# A minibinder against very short patch repair endonuclease

The surface this binder covers on very short patch repair endonuclease, a bacterial DNA repair enzyme, takes in the N-terminal helix, its neighbouring loops and an aromatic patch bordered by lysines and arginines. The binder is a helical, acidic chain of 63 residues.

Target sequence: MDTLTPQERSERMSRVKGRNTKPELVVRRLVTALGHRYRLHYGKVPGKPDLAFPGRRKAIFVHGCFWHRHPDPTCPLARLPKSRLDFWLPKLEANRERDLAKRAQLEALGWSVIEIWECELTRAPEQLTERIMDFLGPSQSAMKHLPPDRDEAPAAGP

Starting binder: DNDEEEEMAEDFYEMFEGMSEEEREEILENPGSYTGGMPEYMQEMMLDLLREMMEEEEERRRQ

Here is the predicted structure of the unmutated complex.
Amino acid sequence: MDTLTPQERSERMSRVKGRNTKPELVVRRLVTALGHRYRLHYGKVPGKPDLAFPGRRKAIFVHGCFWHRHPDPTCPLARLPKSRLDFWLPKLEANRERDLAKRAQLEALGWSVIEIWECELTRAPEQLTERIMDFLGPSQSAMKHLPPDRDEAPAAGP
Amino acid sequence: DNDEEEEMAEDFYEMFEGMSEEEREEILENPGSYTGGMPEYMQEMMLDLLREMMEEEEERRRQ
């Protein structure tokens, strides 16, 4: 079996993909419906966040629960395979460690980070929407309706 | 994300490259005994990649 280049692997992946709605796509559509613009897979910061808001220094990661080892013990999607744990555990643990490092690197650069788990899309879709709204705050259109508090000019004195 | 799907494909190919043809056939015949806790989308990806690898090997043998 020949070793595949990254392009060959990506092409093969597209040939074997079934129809699916990726968790990332669901989150992207939700963020757009809430009135926010974003950058996809933003490679200019550590972690290459799935959705980035560079002007606000906010990042969203969307994690598949199995592949990223969702730590919630009640998550039905995070169950380990029945066999070959000698292969799976090192891979899945490395993914989790990498995710923690990416988040820490972003936060050290002053970014706010939220992680959205695949299972949230089905178990608690209204709660997911509220989490995203709280994280992102008002959209630019909605912010036009919030008067700035310009009376805090005296705050120039500590 | 694209990097995650590419990493999955690389890991699956690595796993299968380390297996004998008999082991690969066993997975195709009894996937549930191997993939039990794995989500359906990953099971489908794994099995489709495995079938593709075995088809490519058969084509090479016929050439």

Every structure and every change in binding here is computed, with nothing measured at the bench. Each round alters the incumbent, the best design so far, and is compared with it.

## Round 1: D48E

D48E leaves predicted binding flat against the incumbent. The longer side chain, in binder helix 4, rests on target V16, which the aspartate only grazes, but binder M42 loses target W67. The change is not kept.

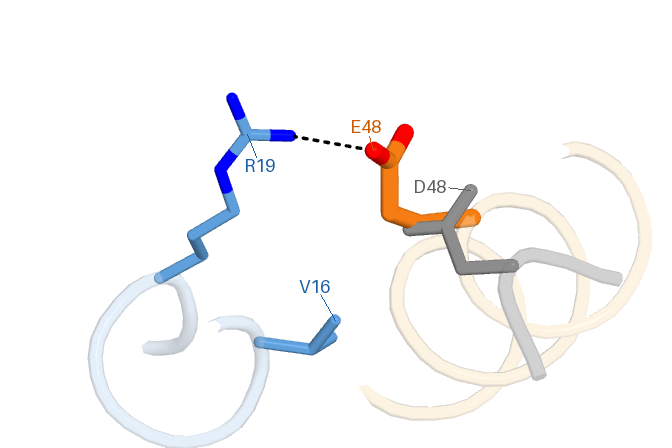
D48E near target V16 and R19, with the old side chain gray, the new one orange and target residues blue. These views use one predicted model apiece and draw its polar contacts as dashes; some don't hold up in repeat predictions, and the text doesn't count them.

## Round 2: A9N + D48E

Where A9N + D48E is made, predicted affinity is preserved. In helix 1, binder A9 lies against target M13, a contact the polar asparagine gives up. The pose shifts, E48 now finds no lasting partner, and binder M19 meets target R84. The starting design stays.

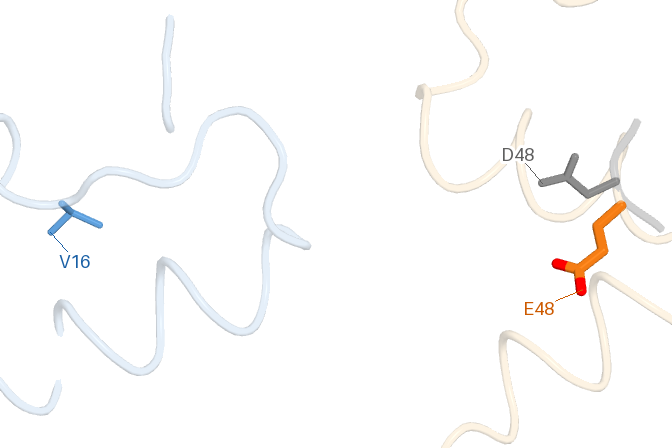
D48E beside target V16.

## Round 3: Y34I + R60L

As for Y34I + R60L, this binder is predicted to hold the target about as tightly as the incumbent. Binder Y34, in helix 3, leans on target R84, whereas the smaller isoleucine only brushes target P81 through R84. Neither residue at position 60 engages the target. Both changes are dropped.

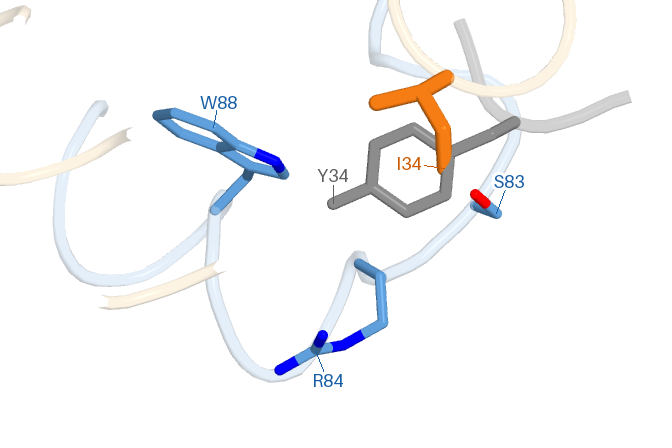
Y34I with target S83, R84 and W88.

## Round 4: E4L

The E4L form is predicted to perform on a par with the incumbent. Binder E4 lies against target W67 and H68 and hydrogen-bonds to the histidine; leucine keeps only W67. New backbone hydrogen bonds from binder S33 to target K82 and S83 may compensate. The glutamate stays.

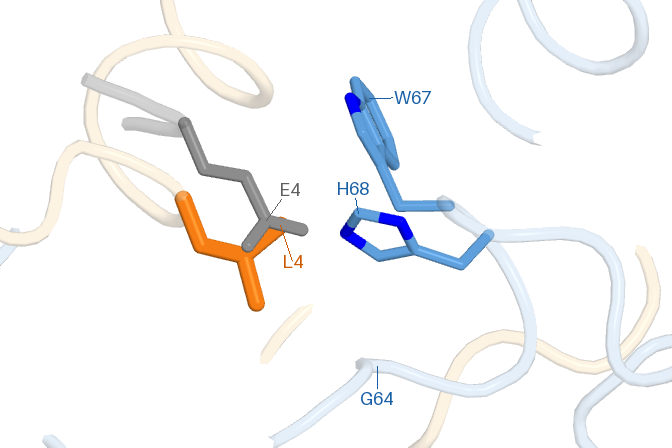
E4L with target G64, W67 and H68.

## Round 5: E10D + F12Y

Following E10D + F12Y, the complex is predicted to be less stable. In the incumbent, binder E10 skims target R9 and binder F12 sits against target W88. A hydroxyl might be unwelcome in that aromatic contact, and aspartate suits a helix less well, but the variant has no reliable pose to test either idea. Neither is kept.

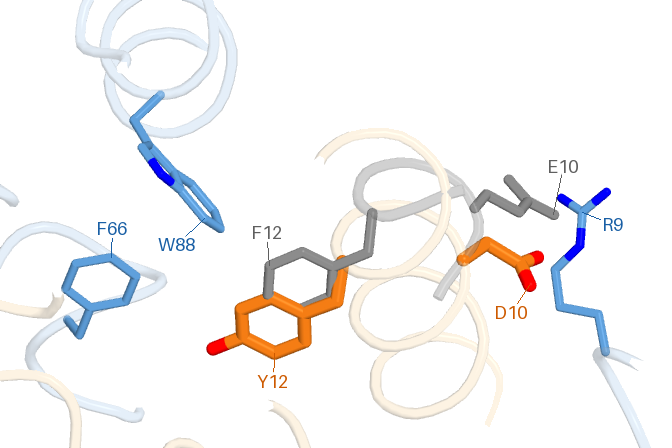
F12Y and E10D with target R9, F66 and W88.

## Round 6: E4I + P39L

With E4I + P39L installed, the design is expected to be an inferior binder. Isoleucine cannot make E4's side-chain hydrogen bond to target H68, and leucine replaces a loop proline that rests on target F66. The placement of the variant is too uncertain to say which matters, and both are discarded.

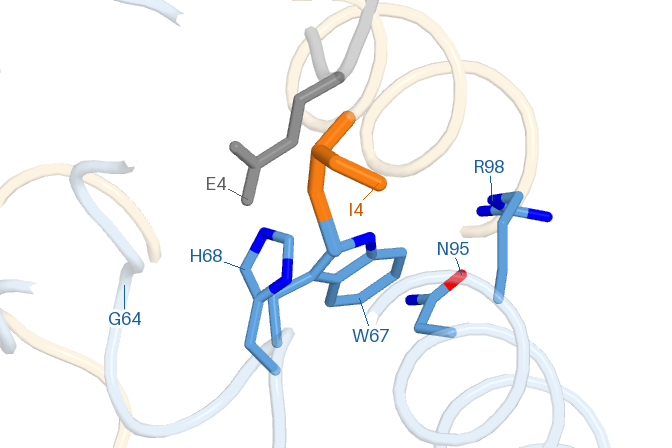
E4I with target W67, H68, N95 and R98.

## Round 7: S33Y

S33Y takes predicted binding down. The serine, in binder helix 3, only just reaches target K82, and the tyrosine variant settles into no dependable pose. The contacts offer no explanation, and the starting design stands.

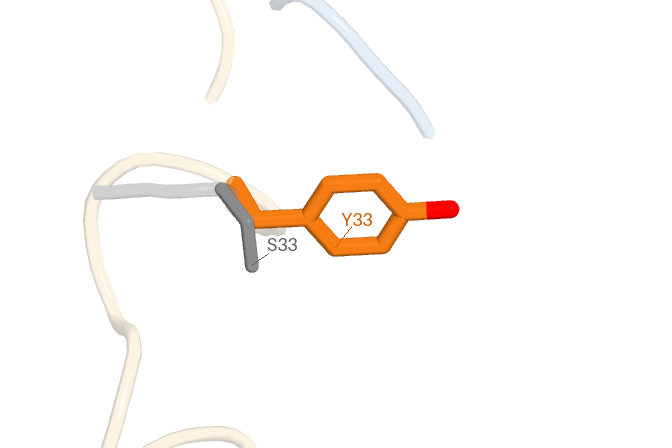
S33Y laid onto the earlier design's pose, with no target residue close enough to draw.

## Round 8: E57L

Where E57L is made, predicted affinity climbs. The glutamate, in binder helix 4, has no lasting partner, while leucine settles against target D2 and L4. Trading an acid for a nonpolar side chain plausibly suits a tail that offers both an aspartate and a leucine. Binder E17 also gains target T3, and binder D11 and M15 reach target W88 and R84, respectively. This becomes the incumbent.

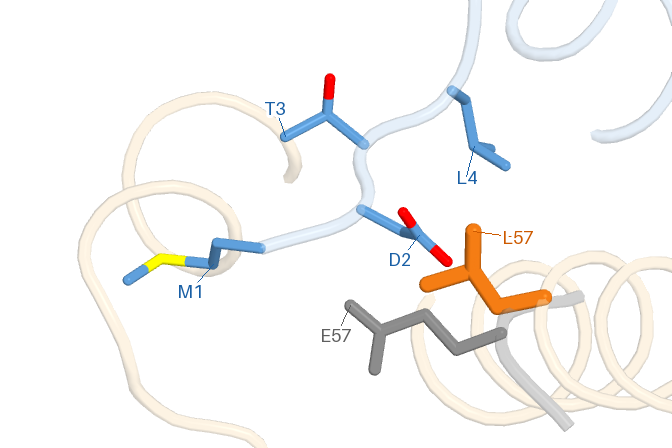
E57L with target M1, D2, T3 and L4.

## Round 9: D1G + S33D

The D1G + S33D binder is predicted to grip the target more tightly. Glycine keeps the backbone hydrogen bond to target K22 and replaces the aspartate's packing on target H41 with another. Binder D33 forms backbone-to-backbone bonds with target K82 and S83, where serine hardly made contact, and binder G37 pairs similarly with target R79. An acid may suit this basic loop, though the credit cannot be divided. Both changes carry forward.

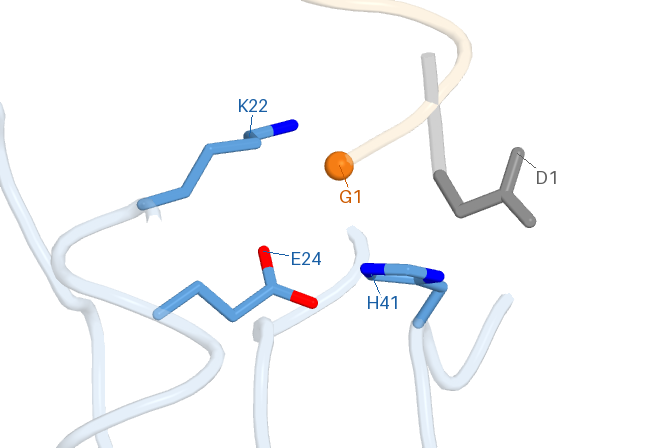
D1G with target K22, E24 and H41.

## Round 10: M45F

Against the target, the M45F form is predicted to match the incumbent. Methionine and phenylalanine both lie against target V16, so either nonpolar side chain seems to serve in helix 4. Binder Y41 gains a hydrogen bond to target E118, while binder E7 and M42 lose packing on target W67. Methionine stays.

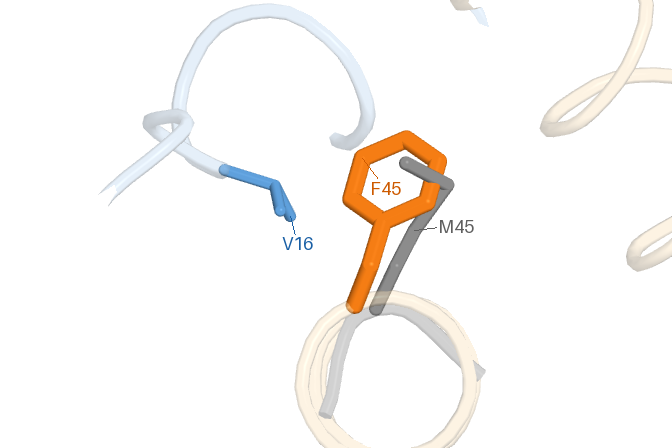
M45F beside target V16.

## Round 11: E5Q + G18E

Following E5Q + G18E, the modelled complex is more stable. Binder E5 gives up its salt bridge to target K22, and the glutamine lies along target G18 and R19, hydrogen-bonding to the R19 backbone. At the far end of helix 1, binder G18 scarcely meets target R84; the glutamate forms a salt bridge and a backbone hydrogen bond with it. Binder E23 also pairs with that arginine. Either change could drive the gain, and both enter the incumbent.

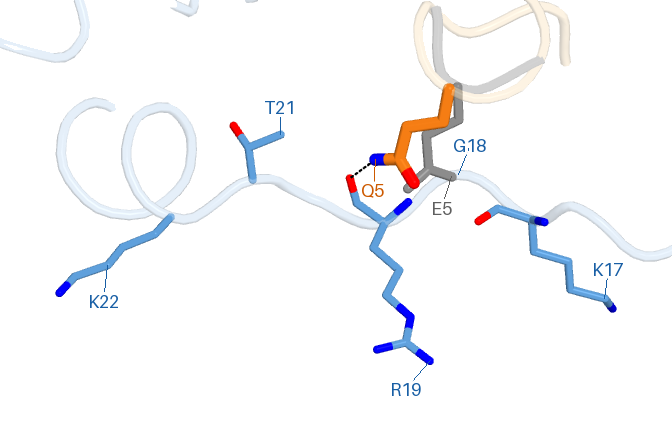
E5Q with target K17, G18, R19, T21 and K22.

## Round 12: N2D + E10Q

With N2D + E10Q installed, the binder is predicted to be weaker. Binder position 2 trades a glancing contact with target K48 for a hydrogen bond to the backbone of target G18. Position 10 rests on target M13 either way. Binder E18 loses its backbone bond to target R84, which may contribute. Neither change survives.

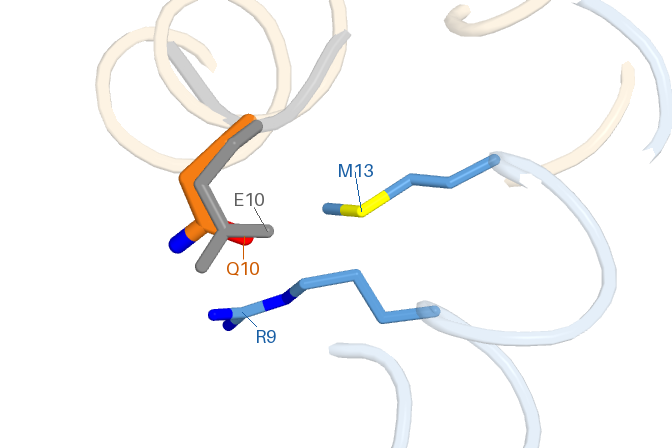
E10Q with target R9 and M13.

## Round 13: D11A + M53Y

D11A + M53Y lowers predicted binding. Binder D11 lies against target F87, W88 and K91 and forms a salt bridge with the lysine. Alanine gains target W67 but loses F87 and the charge pair. Tyrosine at 53 touches target T3 and L4, just as methionine does. The missing salt bridge is a plausible cost, although binder Q5 and E18 also lose hydrogen bonds. The incumbent holds.

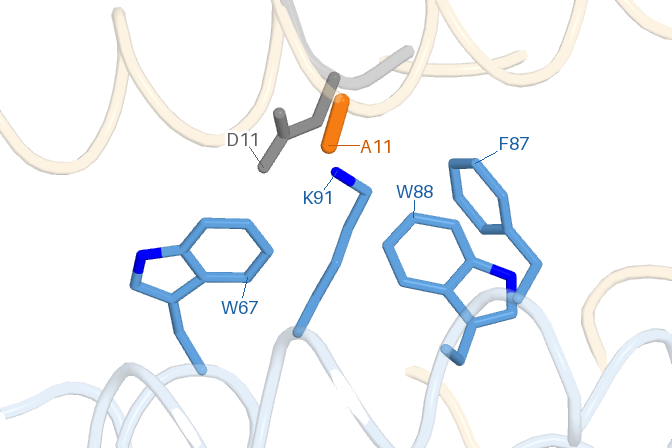
D11A with target W67, F87, W88 and K91.

## Round 14: N2D + D11A

Where N2D + D11A is made, computed affinity slips. The new aspartate reaches target K17 and the backbone of target G18, while the alanine touches target W88 and K91, again without a salt bridge. Backbone bonds from binder E18 to target R84 and binder G36 to target R79 also go. The pair is rejected.

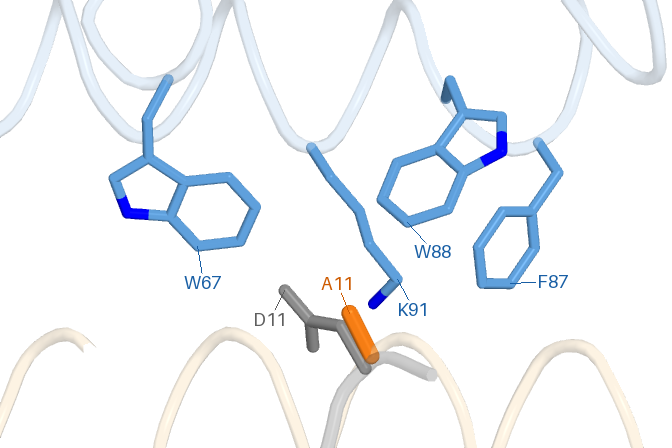
D11A beside target W67, F87, W88 and K91.

## Round 15: N2D + M53Y

The N2D + M53Y binder is expected to hold the target more loosely. This time the aspartate has no stable partner. The tyrosine keeps target L4 and swaps packing on target T3 for a hydrogen bond to the backbone of target D2. Target R84 loses its backbone bond from binder E18 and its salt bridge to binder E23, so the cost may lie far from either change. Neither is kept.

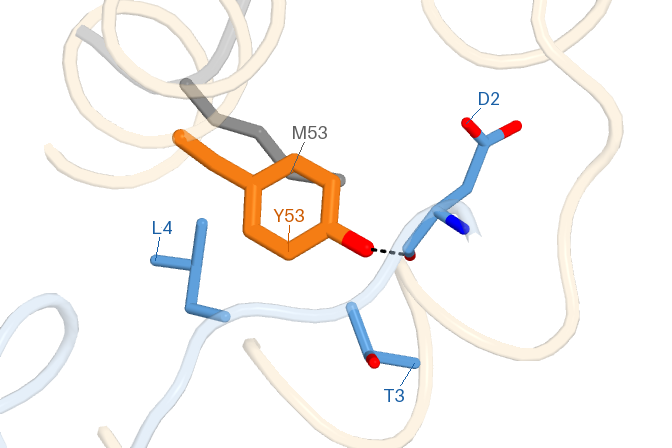
M53Y with target D2, T3 and L4.

## Round 16: D11A + T35S

The D11A + T35S form is predicted to perform worse than the incumbent. Serine loses binder T35's faint contacts with target F66 and P81. Alanine sits against target W67, W88 and K91 without the charge pair, and the same two links to target R84 disappear. D11A has fared worse with each partner, which implicates it without isolating it. The incumbent stays.

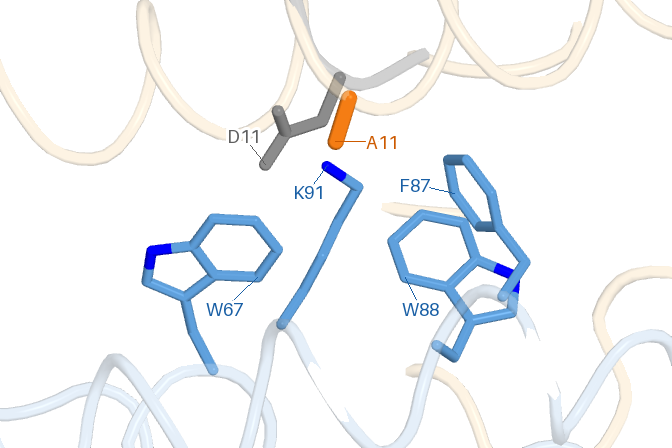
D11A among target W67, F87, W88 and K91.

## Round 17: E4M

Following E4M, the complex is predicted to be far less stable. Methionine keeps target W67 but loses target H68 and its hydrogen bond. Binder E7 also loses packing on W67, and binder R61 its salt bridge to target D2. Leucine gave up H68 in the starting design at no evident cost, so that loss alone cannot explain the drop; the side chain or the altered background may matter. E4 is retained.

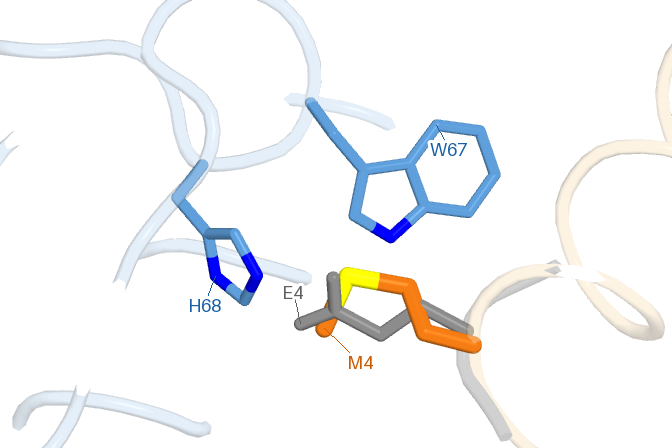
E4M with target W67 and H68.

## Round 18: Q5L + F12S

With Q5L + F12S installed, the design is predicted to be a much poorer binder. Leucine cannot make the glutamine's hydrogen bond to the target R19 backbone and only grazes target N20. Serine hardly reaches target W88, where phenylalanine provided aromatic packing. Links from binder E18 and E23 to target R84 are lost too. Either change could be responsible, and both are dropped.

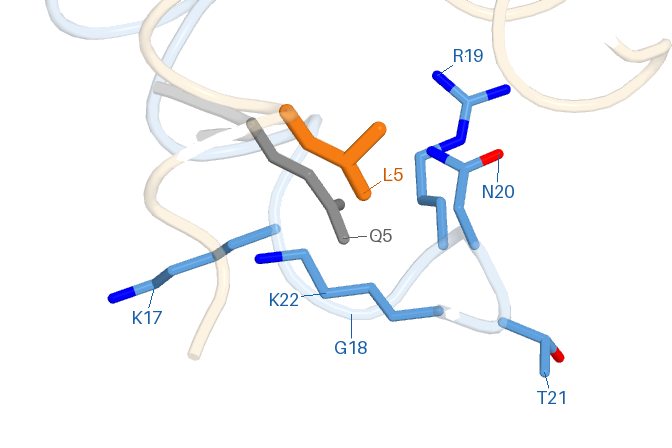
Q5L with target G18, R19, N20 and K22.

## The final design

The best design comes from round 11 and carries D1G + E5Q + G18E + S33D + E57L. It is predicted to bind far better than the start, with a confidently modelled interface.

Final binder: GNDEQEEMAEDFYEMFEEMSEEEREEILENPGDYTGGMPEYMQEMMLDLLREMMEELEERRRQ

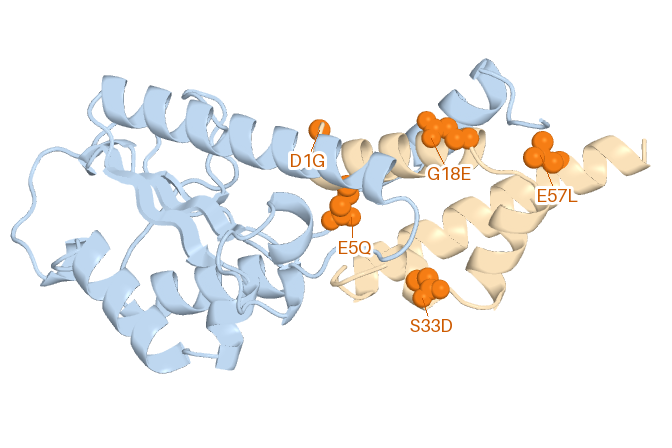
The final complex, with the target pale blue, the binder pale orange and side chains that differ from the start as orange spheres.

## What this target wants

The predictions favor a nonpolar centre, with binder M8, F12, M15, M38 and M42 covering target F66, W67, F87 and W88. Around it they favor acids facing the target's bases: binder E7 at R98, D11 and E14 at K91, E18 and E23 at R84, and E52 and E56 at R12. Binder E4 and Q5 supply hydrogen bonds to target H68 and the R19 backbone, while binder D33 and G37 pair with the backbone of the target's R79 to S83 loop.

The clearest single predicted gain is leucine at binder position 57, which joins binder M53 against the target's N-terminal tail. Binder positions 45 and 48 tolerate the changes tried without benefit.

The predictions argue against methionine at binder position 4 and tyrosine at 33. More tentatively, since these changes only come in pairs, they argue against replacing binder N2, Q5, D11, F12 or M53 with the residues tried here.